The target is annotated as angiotensin-converting enzyme 2.

Target sequence: MGDSSNSSASYIRMVQHLIEKCLIFHMSKEECMEALSKHANIKPVITSTVWNELEKENKEFFEEYAKAKSKDDRMSEEETSEMIQKMISDSSKGAGND

Starting nanobody, numbered sequentially along the chain: QVQLQESGGGLVQAGGSLRLSCTTSGFTSSGYSLSWFRQAPGEEREFVGAIGGIPGHTYYADSVKGRFTISRDNAKNTFYLQMNSLKTEDTAVYYCAANNGLILLYRSEDDYDYWGQGTQVTVSS

Here is the predicted structure of the unmutated complex.
Amino acid sequence: MGDSSNSSASYIRMVQHLIEKCLIFHMSKEECMEALSKHANIKPVITSTVWNELEKENKEFFEEYAKAKSKDDRMSEEETSEMIQKMISDSSKGAGND
Amino acid sequence: QVQLQESGGGLVQAGGSLRLSCTTSGFTSSGYSLSWFRQAPGEEREFVGAIGGIPGHTYYADSVKGRFTISRDNAKNTFYLQMNSLKTEDTAVYYCAANNGLILLYRSEDDYDYWGQGTQVTVSS
């Protein structure tokens, strides 16, 4: 089956990485859900679930993140698309020639 | 190309202290998180604690909270686990684990692709 437990774990890890990049670029949870849905075809409910788990494990970080979010530092649509494409490409490169 | 190497294990008496090191190489950024796990003979690997890519951002298992401290030295690409007030139940092989590019804290061993080979800590009564 093409979506075995290894595939599922790898998929969740990719979503974690993408969320972390969104955090670096000061995106809100909702902005992240929209961007990953549009550019990586990730269901928003998956993004929301993974975001919530990260928030539970990283409460102090997310508290400071919410304060900093008042500063506008959003990525453009083009920058978002390029980030996501690069992230996907880097993942497949790591699976190649070890 | 990512590598982790633990060191600093050994034999120590209960109530004593020991500092483990995890030297890392091959990571693409300097802001990644790192976790410590341990495994006693016949037991499953258990989470000990983690340090995120943000200074001061740490989390510890209840069994070691207040006794163990994780720190990092980015200039040396090295993470430390300072273990104080050691107990015989702390006897285990200790592992460090990380992923390239992750800056948040993760507690599950399934979240990590890269692992060191382990260093033995033995706490005698």

Every effect described here rests on a computed assessment of a predicted interface, so neither the structures nor the outcomes are measured.

## Round 1: position 103

The first substitution changes isoleucine 103 to lysine in the binder's CDR3 loop. The starting design cannot be placed reliably on the target, so the isoleucine's partners are unknown. The substitution is predicted to be deleterious and is dropped. It trades a branched hydrocarbon for a flexible, positively charged side chain, but the variant's placement is too uncertain to show why that matters.

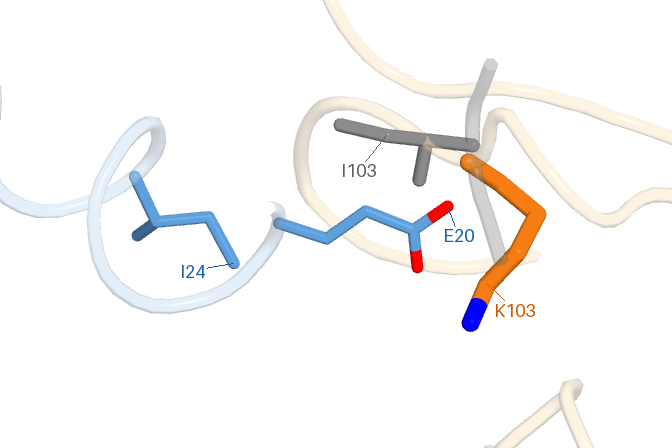
Isoleucine 103 to lysine, with the old side chain in gray, the new one in orange, and target Glu20 and Ile24 in blue. These views use one predicted model apiece and draw its polar contacts as dashes; the text follows the consensus of the predictions, so the two can differ.

## Round 2: positions 99 and 104

Asparagine 99 to proline and leucine 104 to phenylalanine are made together in CDR3, where neither original residue has assignable contacts. The pair underperforms the starting design in silico, and the binding mode remains unresolved. Proline restricts the backbone and phenylalanine adds bulk, so either could be responsible.

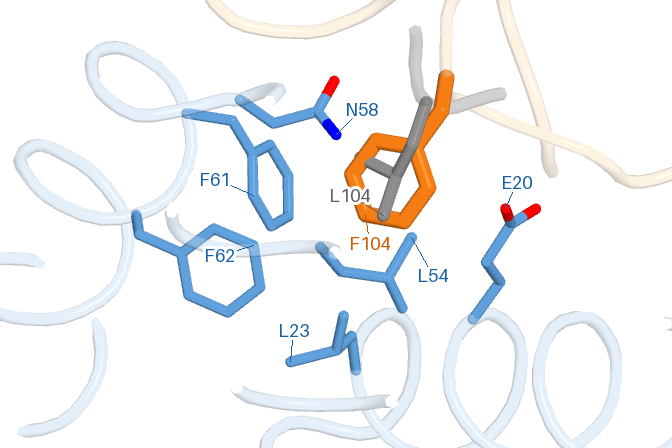
Leucine 104 to phenylalanine, with target Glu20, Leu23, Leu54, Asn58, Phe61 and Phe62.

## Round 3: positions 99 and 107

This round combines asparagine 99 to phenylalanine with arginine 107 to lysine, again at CDR3 positions with unknown partners. The variant is predicted to bind worse than the starting design. Lysine preserves the positive charge, making the new aromatic ring the larger chemical change, but no dependable structure points to either as the cause.

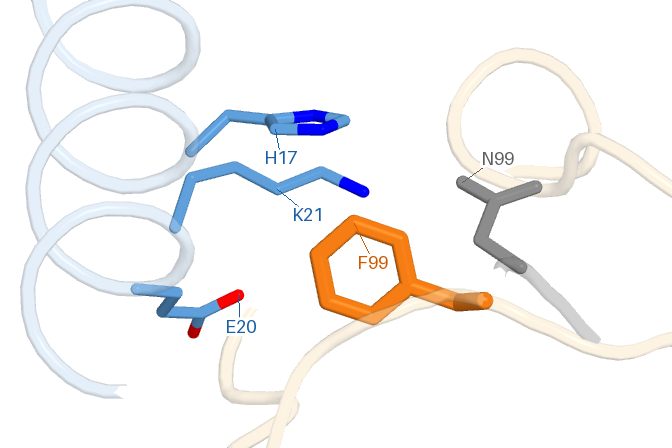
Asparagine 99 to phenylalanine, with the old binder laid onto the new pose, beside target His17, Glu20 and Lys21.

## Round 4: positions 105 and 111

Leucine 105 to arginine and aspartate 111 to alanine replace CDR3 residues whose contacts are undefined in the starting design. The combination is computed to be unfavorable. Both substitutions make the loop more positive, although the complex is too uncertain to attribute the loss to charge.

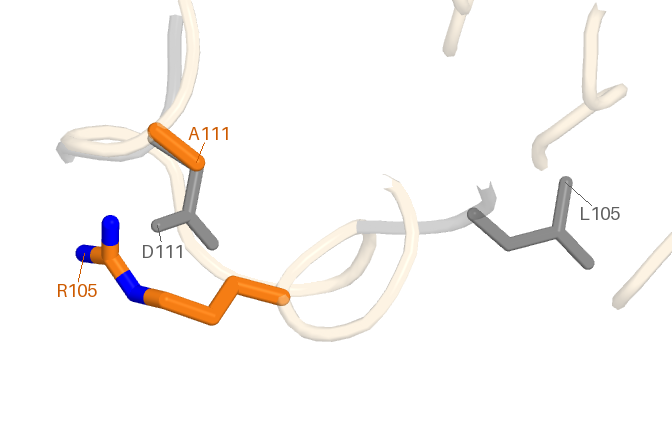
Leucine 105 to arginine and aspartate 111 to alanine, with the old binder laid onto the new pose and no target residue near enough to draw.

## Round 5: position 104

Leucine 104 to isoleucine is tested alone, still with no clear view of what this CDR3 leucine touches. It is predicted to impair binding. The two residues are isomers that branch at different carbons, which suggests that shape matters here, though there are no trustworthy contacts to confirm it.

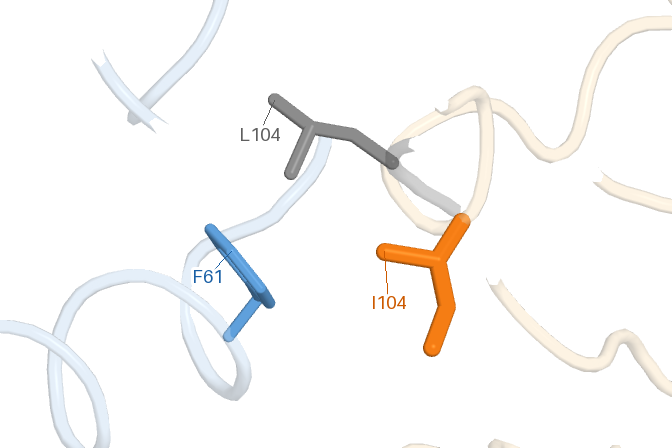
Leucine 104 to isoleucine, with the old binder laid onto the new pose, beside target Phe61.

## Round 6: positions 54 and 99

Isoleucine 54 to phenylalanine in CDR2 accompanies asparagine 99 to tryptophan in CDR3. Neither original residue has established partners. Relative to the starting design, the pair is predicted to be deleterious. The added aromatic surface does not produce a well-defined complex, and the two effects cannot be separated.

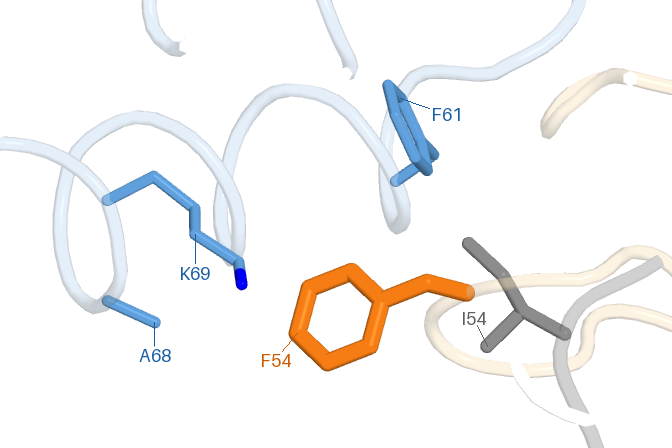
Isoleucine 54 to phenylalanine, with target Phe61, Ala68 and Lys69.

## Round 7: position 104

Leucine 104 to histidine puts a polar ring at a CDR3 position whose surroundings remain undefined. The variant underperforms in silico, leaving the starting sequence as the best design so far. Its placement is also uncertain, but the result, taken with that for isoleucine, suggests a preference for leucine's combination of shape and hydrophobicity.

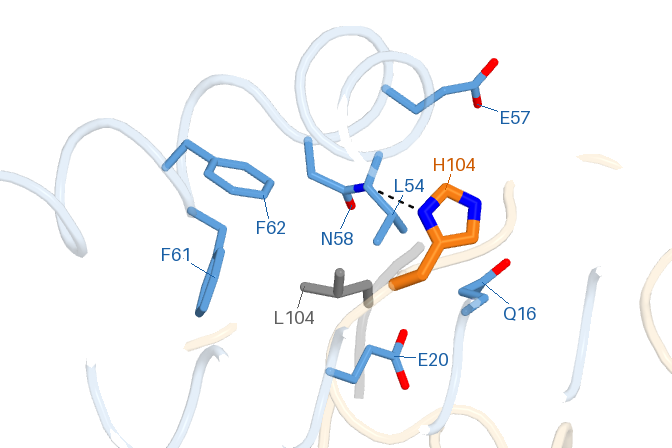
Leucine 104 to histidine, with target residues including Glu20, Leu54, Asn58, Phe61 and Phe62.

## Round 8: position 102

Leucine 102 to glycine removes a CDR3 side chain that has no assignable contacts. The substitution is predicted to be beneficial and is carried forward. The binder now adopts a well-defined position, with its Gly102 only grazing target Glu20. Since glycine offers little contact of its own, the gain probably comes from removing obstructive bulk or from freeing the backbone so that neighboring residues can reach the target.

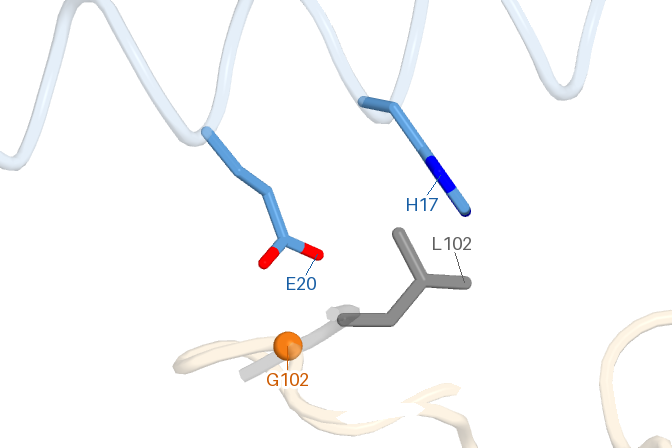
Leucine 102 to glycine, with target His17 and Glu20.

## Round 9: positions 102 and 103

Glycine 102 to leucine restores the original CDR3 residue, alongside isoleucine 103 to threonine. In the best design so far, Gly102 lightly contacts target Glu20, while Ile103 hydrogen-bonds to that glutamate through its backbone and rests against target Ile24 and Phe61.

The variant is predicted to bind far worse and is discarded. It no longer has a reliable position on the target. Undoing the glycine substitution plausibly explains some of the loss, and the polar threonine may suit the hydrophobic patch poorly, but its effect is not isolated.

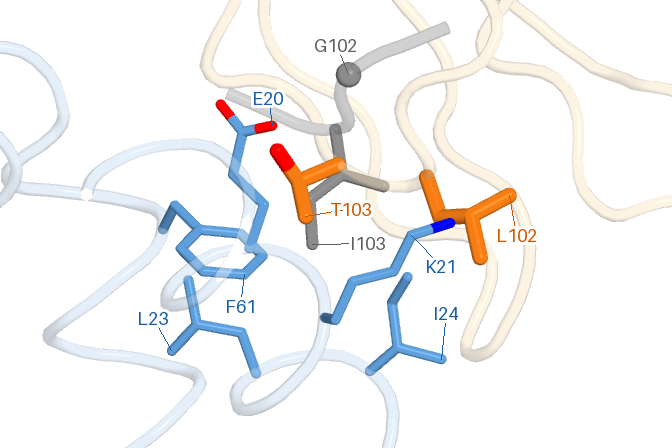
Glycine 102 to leucine and isoleucine 103 to threonine, with target Glu20, Lys21, Leu23, Ile24 and Phe61.

## Round 10: positions 26 and 113

Glycine 26 to alanine in CDR1 is paired with aspartate 113 to tyrosine in CDR3. Neither residue touches the target consistently in the best design so far. The pair is computed to be unfavorable and is not kept. The binding mode becomes uncertain, which direct contacts do not explain; altered loop conformation or the lost negative charge may contribute.

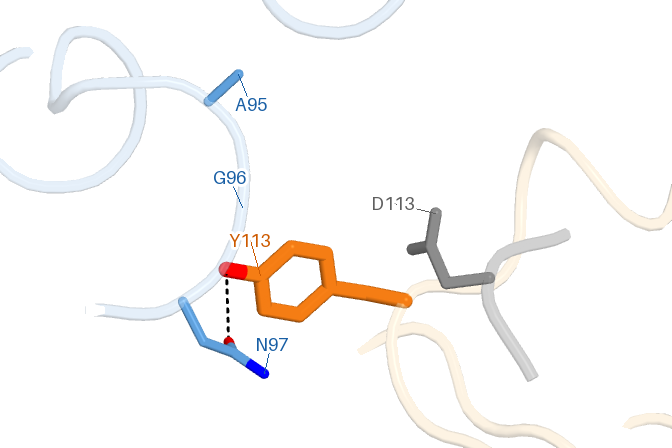
Aspartate 113 to tyrosine, with target Ala95, Gly96 and Asn97.

## Round 11: positions 107 and 111

The substitutions are arginine 107 to asparagine and aspartate 111 to arginine, both in CDR3. Beforehand, Arg107 lies against target Glu57, and Asp111 just brushes target Arg13 and Gln16.

Together they are predicted to impair binding severely, and both are dropped. No new contacts can be assigned with confidence. Electrostatics offers a plausible reason, since one substitution removes a positive charge near target Glu57 and the other introduces one near target Arg13. Their separate contributions are unknown.

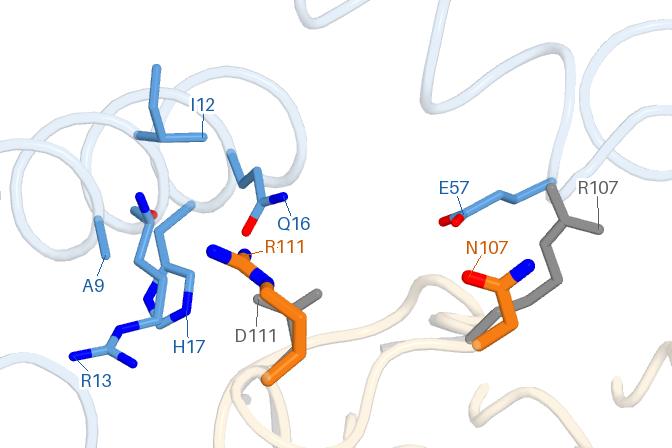
Arginine 107 to asparagine and aspartate 111 to arginine, with the variant laid onto the earlier pose, near target residues including Arg13, Gln16 and Glu57.

## Round 12: positions 55 and 105

Proline 55 to lysine in CDR2 is combined with leucine 105 to valine in CDR3. The proline sits against target Phe61, and the leucine both contacts target Asn58 and hydrogen-bonds to it through the backbone.

The variant outperforms the best design so far by a wide margin in silico, and both substitutions are carried forward. Lys55 lies against target Glu64 and forms a salt bridge with it, while Val105 retains only the backbone bond to Asn58. Binder Tyr59 gains packing against target Asn58 and Glu60 and a hydrogen bond to the backbone of Phe61. Binder His57 loses its hydrogen bond to target Glu60, and binder Arg107 its contact with target Glu57. The new charge pair and a closer seating of CDR2 probably outweigh these losses, but neither substitution can be credited alone.

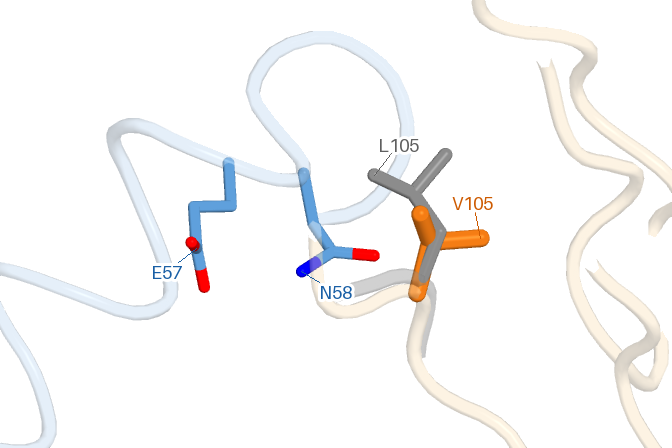
Leucine 105 to valine, with target Glu57 and Asn58.

## Round 13: position 59

Tyrosine 59 to asparagine replaces the CDR2 residue that contacts target Asn58 and Glu60 and bonds to the Phe61 backbone. The substitution is predicted to be deleterious, so tyrosine stays.

Binder Asn59 bonds to the backbone of target Glu57 instead. Binder His57 exchanges its hydrogen bond to target Glu64 for one to Asn58, binder Lys55 loses its packing against Glu64, and binder Arg107 regains contact with Glu57. The tyrosine's ring and longer reach thus appear to help hold CDR2 in register with target Glu64.

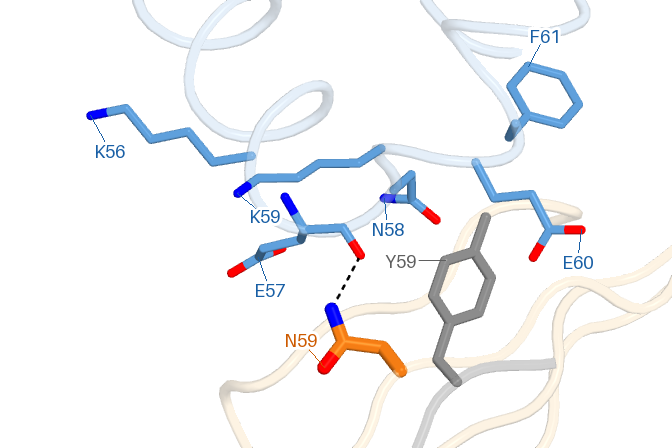
Tyrosine 59 to asparagine, with target residues Lys56 through Phe61.

## Round 14: position 104

Leucine 104 to isoleucine is tested again, now in a well-defined complex. This CDR3 leucine nestles among target Glu20, Leu23, Leu54, Asn58, Phe61 and Phe62, with a backbone hydrogen bond to Glu20.

The substitution is computed to be strongly unfavorable and is rejected. Isoleucine keeps the same partners and the same bond, so the contacts do not explain the loss. Branching closer to the backbone may fit this largely hydrophobic pocket less well or strain the loop, consistent with round 5.

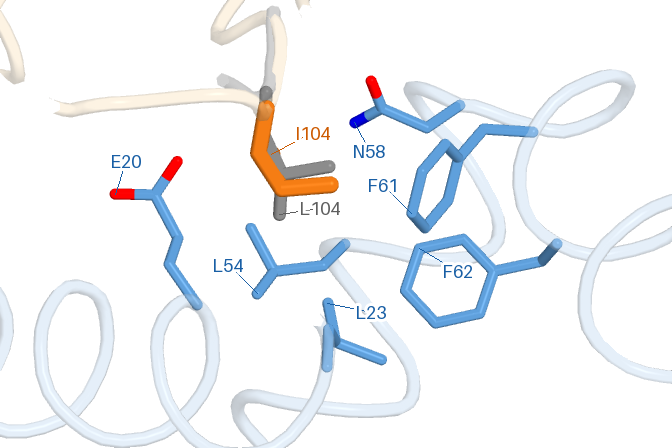
Leucine 104 to isoleucine, with target Glu20, Leu23, Leu54, Asn58, Phe61 and Phe62.

## Round 15: position 57

Histidine 57 to tyrosine enlarges a CDR2 ring that rests on target Glu60 and Phe61 and hydrogen-bonds to Glu64. The substitution is predicted to be neutral, and histidine is retained. Tyrosine packs against all three target residues but lacks the hydrogen bond, and binder Lys55 loses both its packing and its salt bridge with Glu64. The broader ring contact may roughly offset the lost polar interactions.

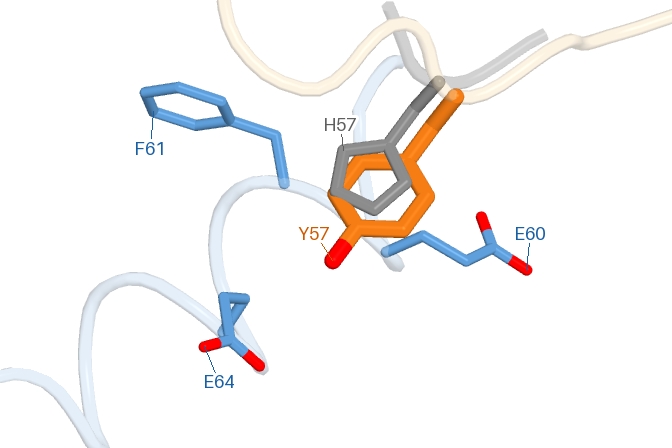
Histidine 57 to tyrosine, with target Glu60, Phe61 and Glu64.

## Round 16: position 105

Valine 105 to histidine alters a CDR3 residue whose only steady contact is a backbone hydrogen bond to target Asn58. The variant is predicted to bind far worse and is not kept. Its placement on the target becomes unreliable. Histidine could in principle make the same backbone bond, so its larger, more polar ring probably disturbs how the loop sits.

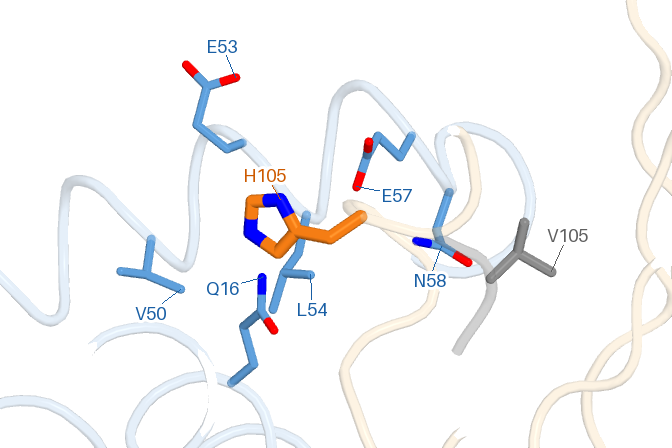
Valine 105 to histidine, with the variant laid onto the earlier pose, near target residues including Leu54, Glu57 and Asn58.

## The best design and what the predictions favor

The best design overall comes from round 12 and is predicted to bind far better than the start. It carries proline 55 to lysine, leucine 102 to glycine and leucine 105 to valine.

Final sequence: QVQLQESGGGLVQAGGSLRLSCTTSGFTSSGYSLSWFRQAPGEEREFVGAIGGIKGHTYYADSVKGRFTISRDNAKNTFYLQMNSLKTEDTAVYYCAANNGGILVYRSEDDYDYWGQGTQVTVSS

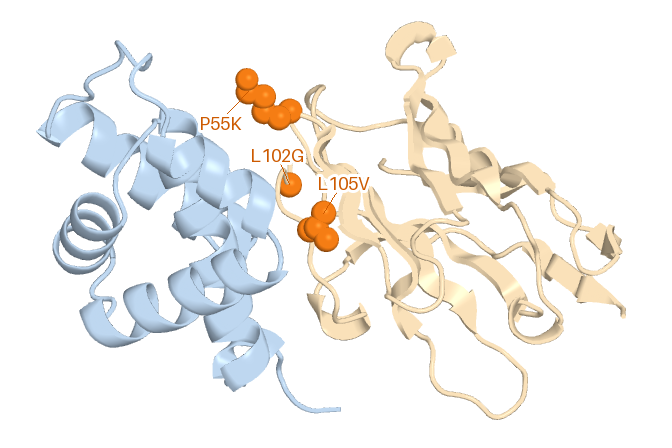
The final complex, with the target in pale blue, the binder in pale orange and the side chains that differ from the start as orange spheres.

On this mostly helical site, the predictions favor a CDR3 that combines hydrophobic packing with backbone hydrogen bonds. Binder Leu104 occupies the pocket lined by target Leu23, Leu54, Phe61 and Phe62, and binder Ile103 covers target Ile24. Both bond through their backbones to target Glu20, as binder Val105 does to target Asn58. Compact residues are favored on either side: glycine at 102 and, less certainly, valine at 105. Binder Tyr106, which is never varied, bonds to target Glu20 and contacts Gln16 and Leu54, while binder Asp113 forms a salt bridge with target Arg13.

In CDR2, the predictions favor tyrosine at 59, reaching the backbone of target Phe61, and a histidine or tyrosine ring at 57 against target Glu60 and Phe61. Lysine at 55 complements target Glu64, although its benefit is seen only together with valine at 105.

The predictions argue against replacing binder Leu104, even with isoleucine, and against leucine at 102, lysine at 103, histidine at 105 or asparagine at 59. On the weaker evidence of paired substitutions, they also discourage proline or large aromatic residues at 99, and disturbing the charges at 107, 111 and 113.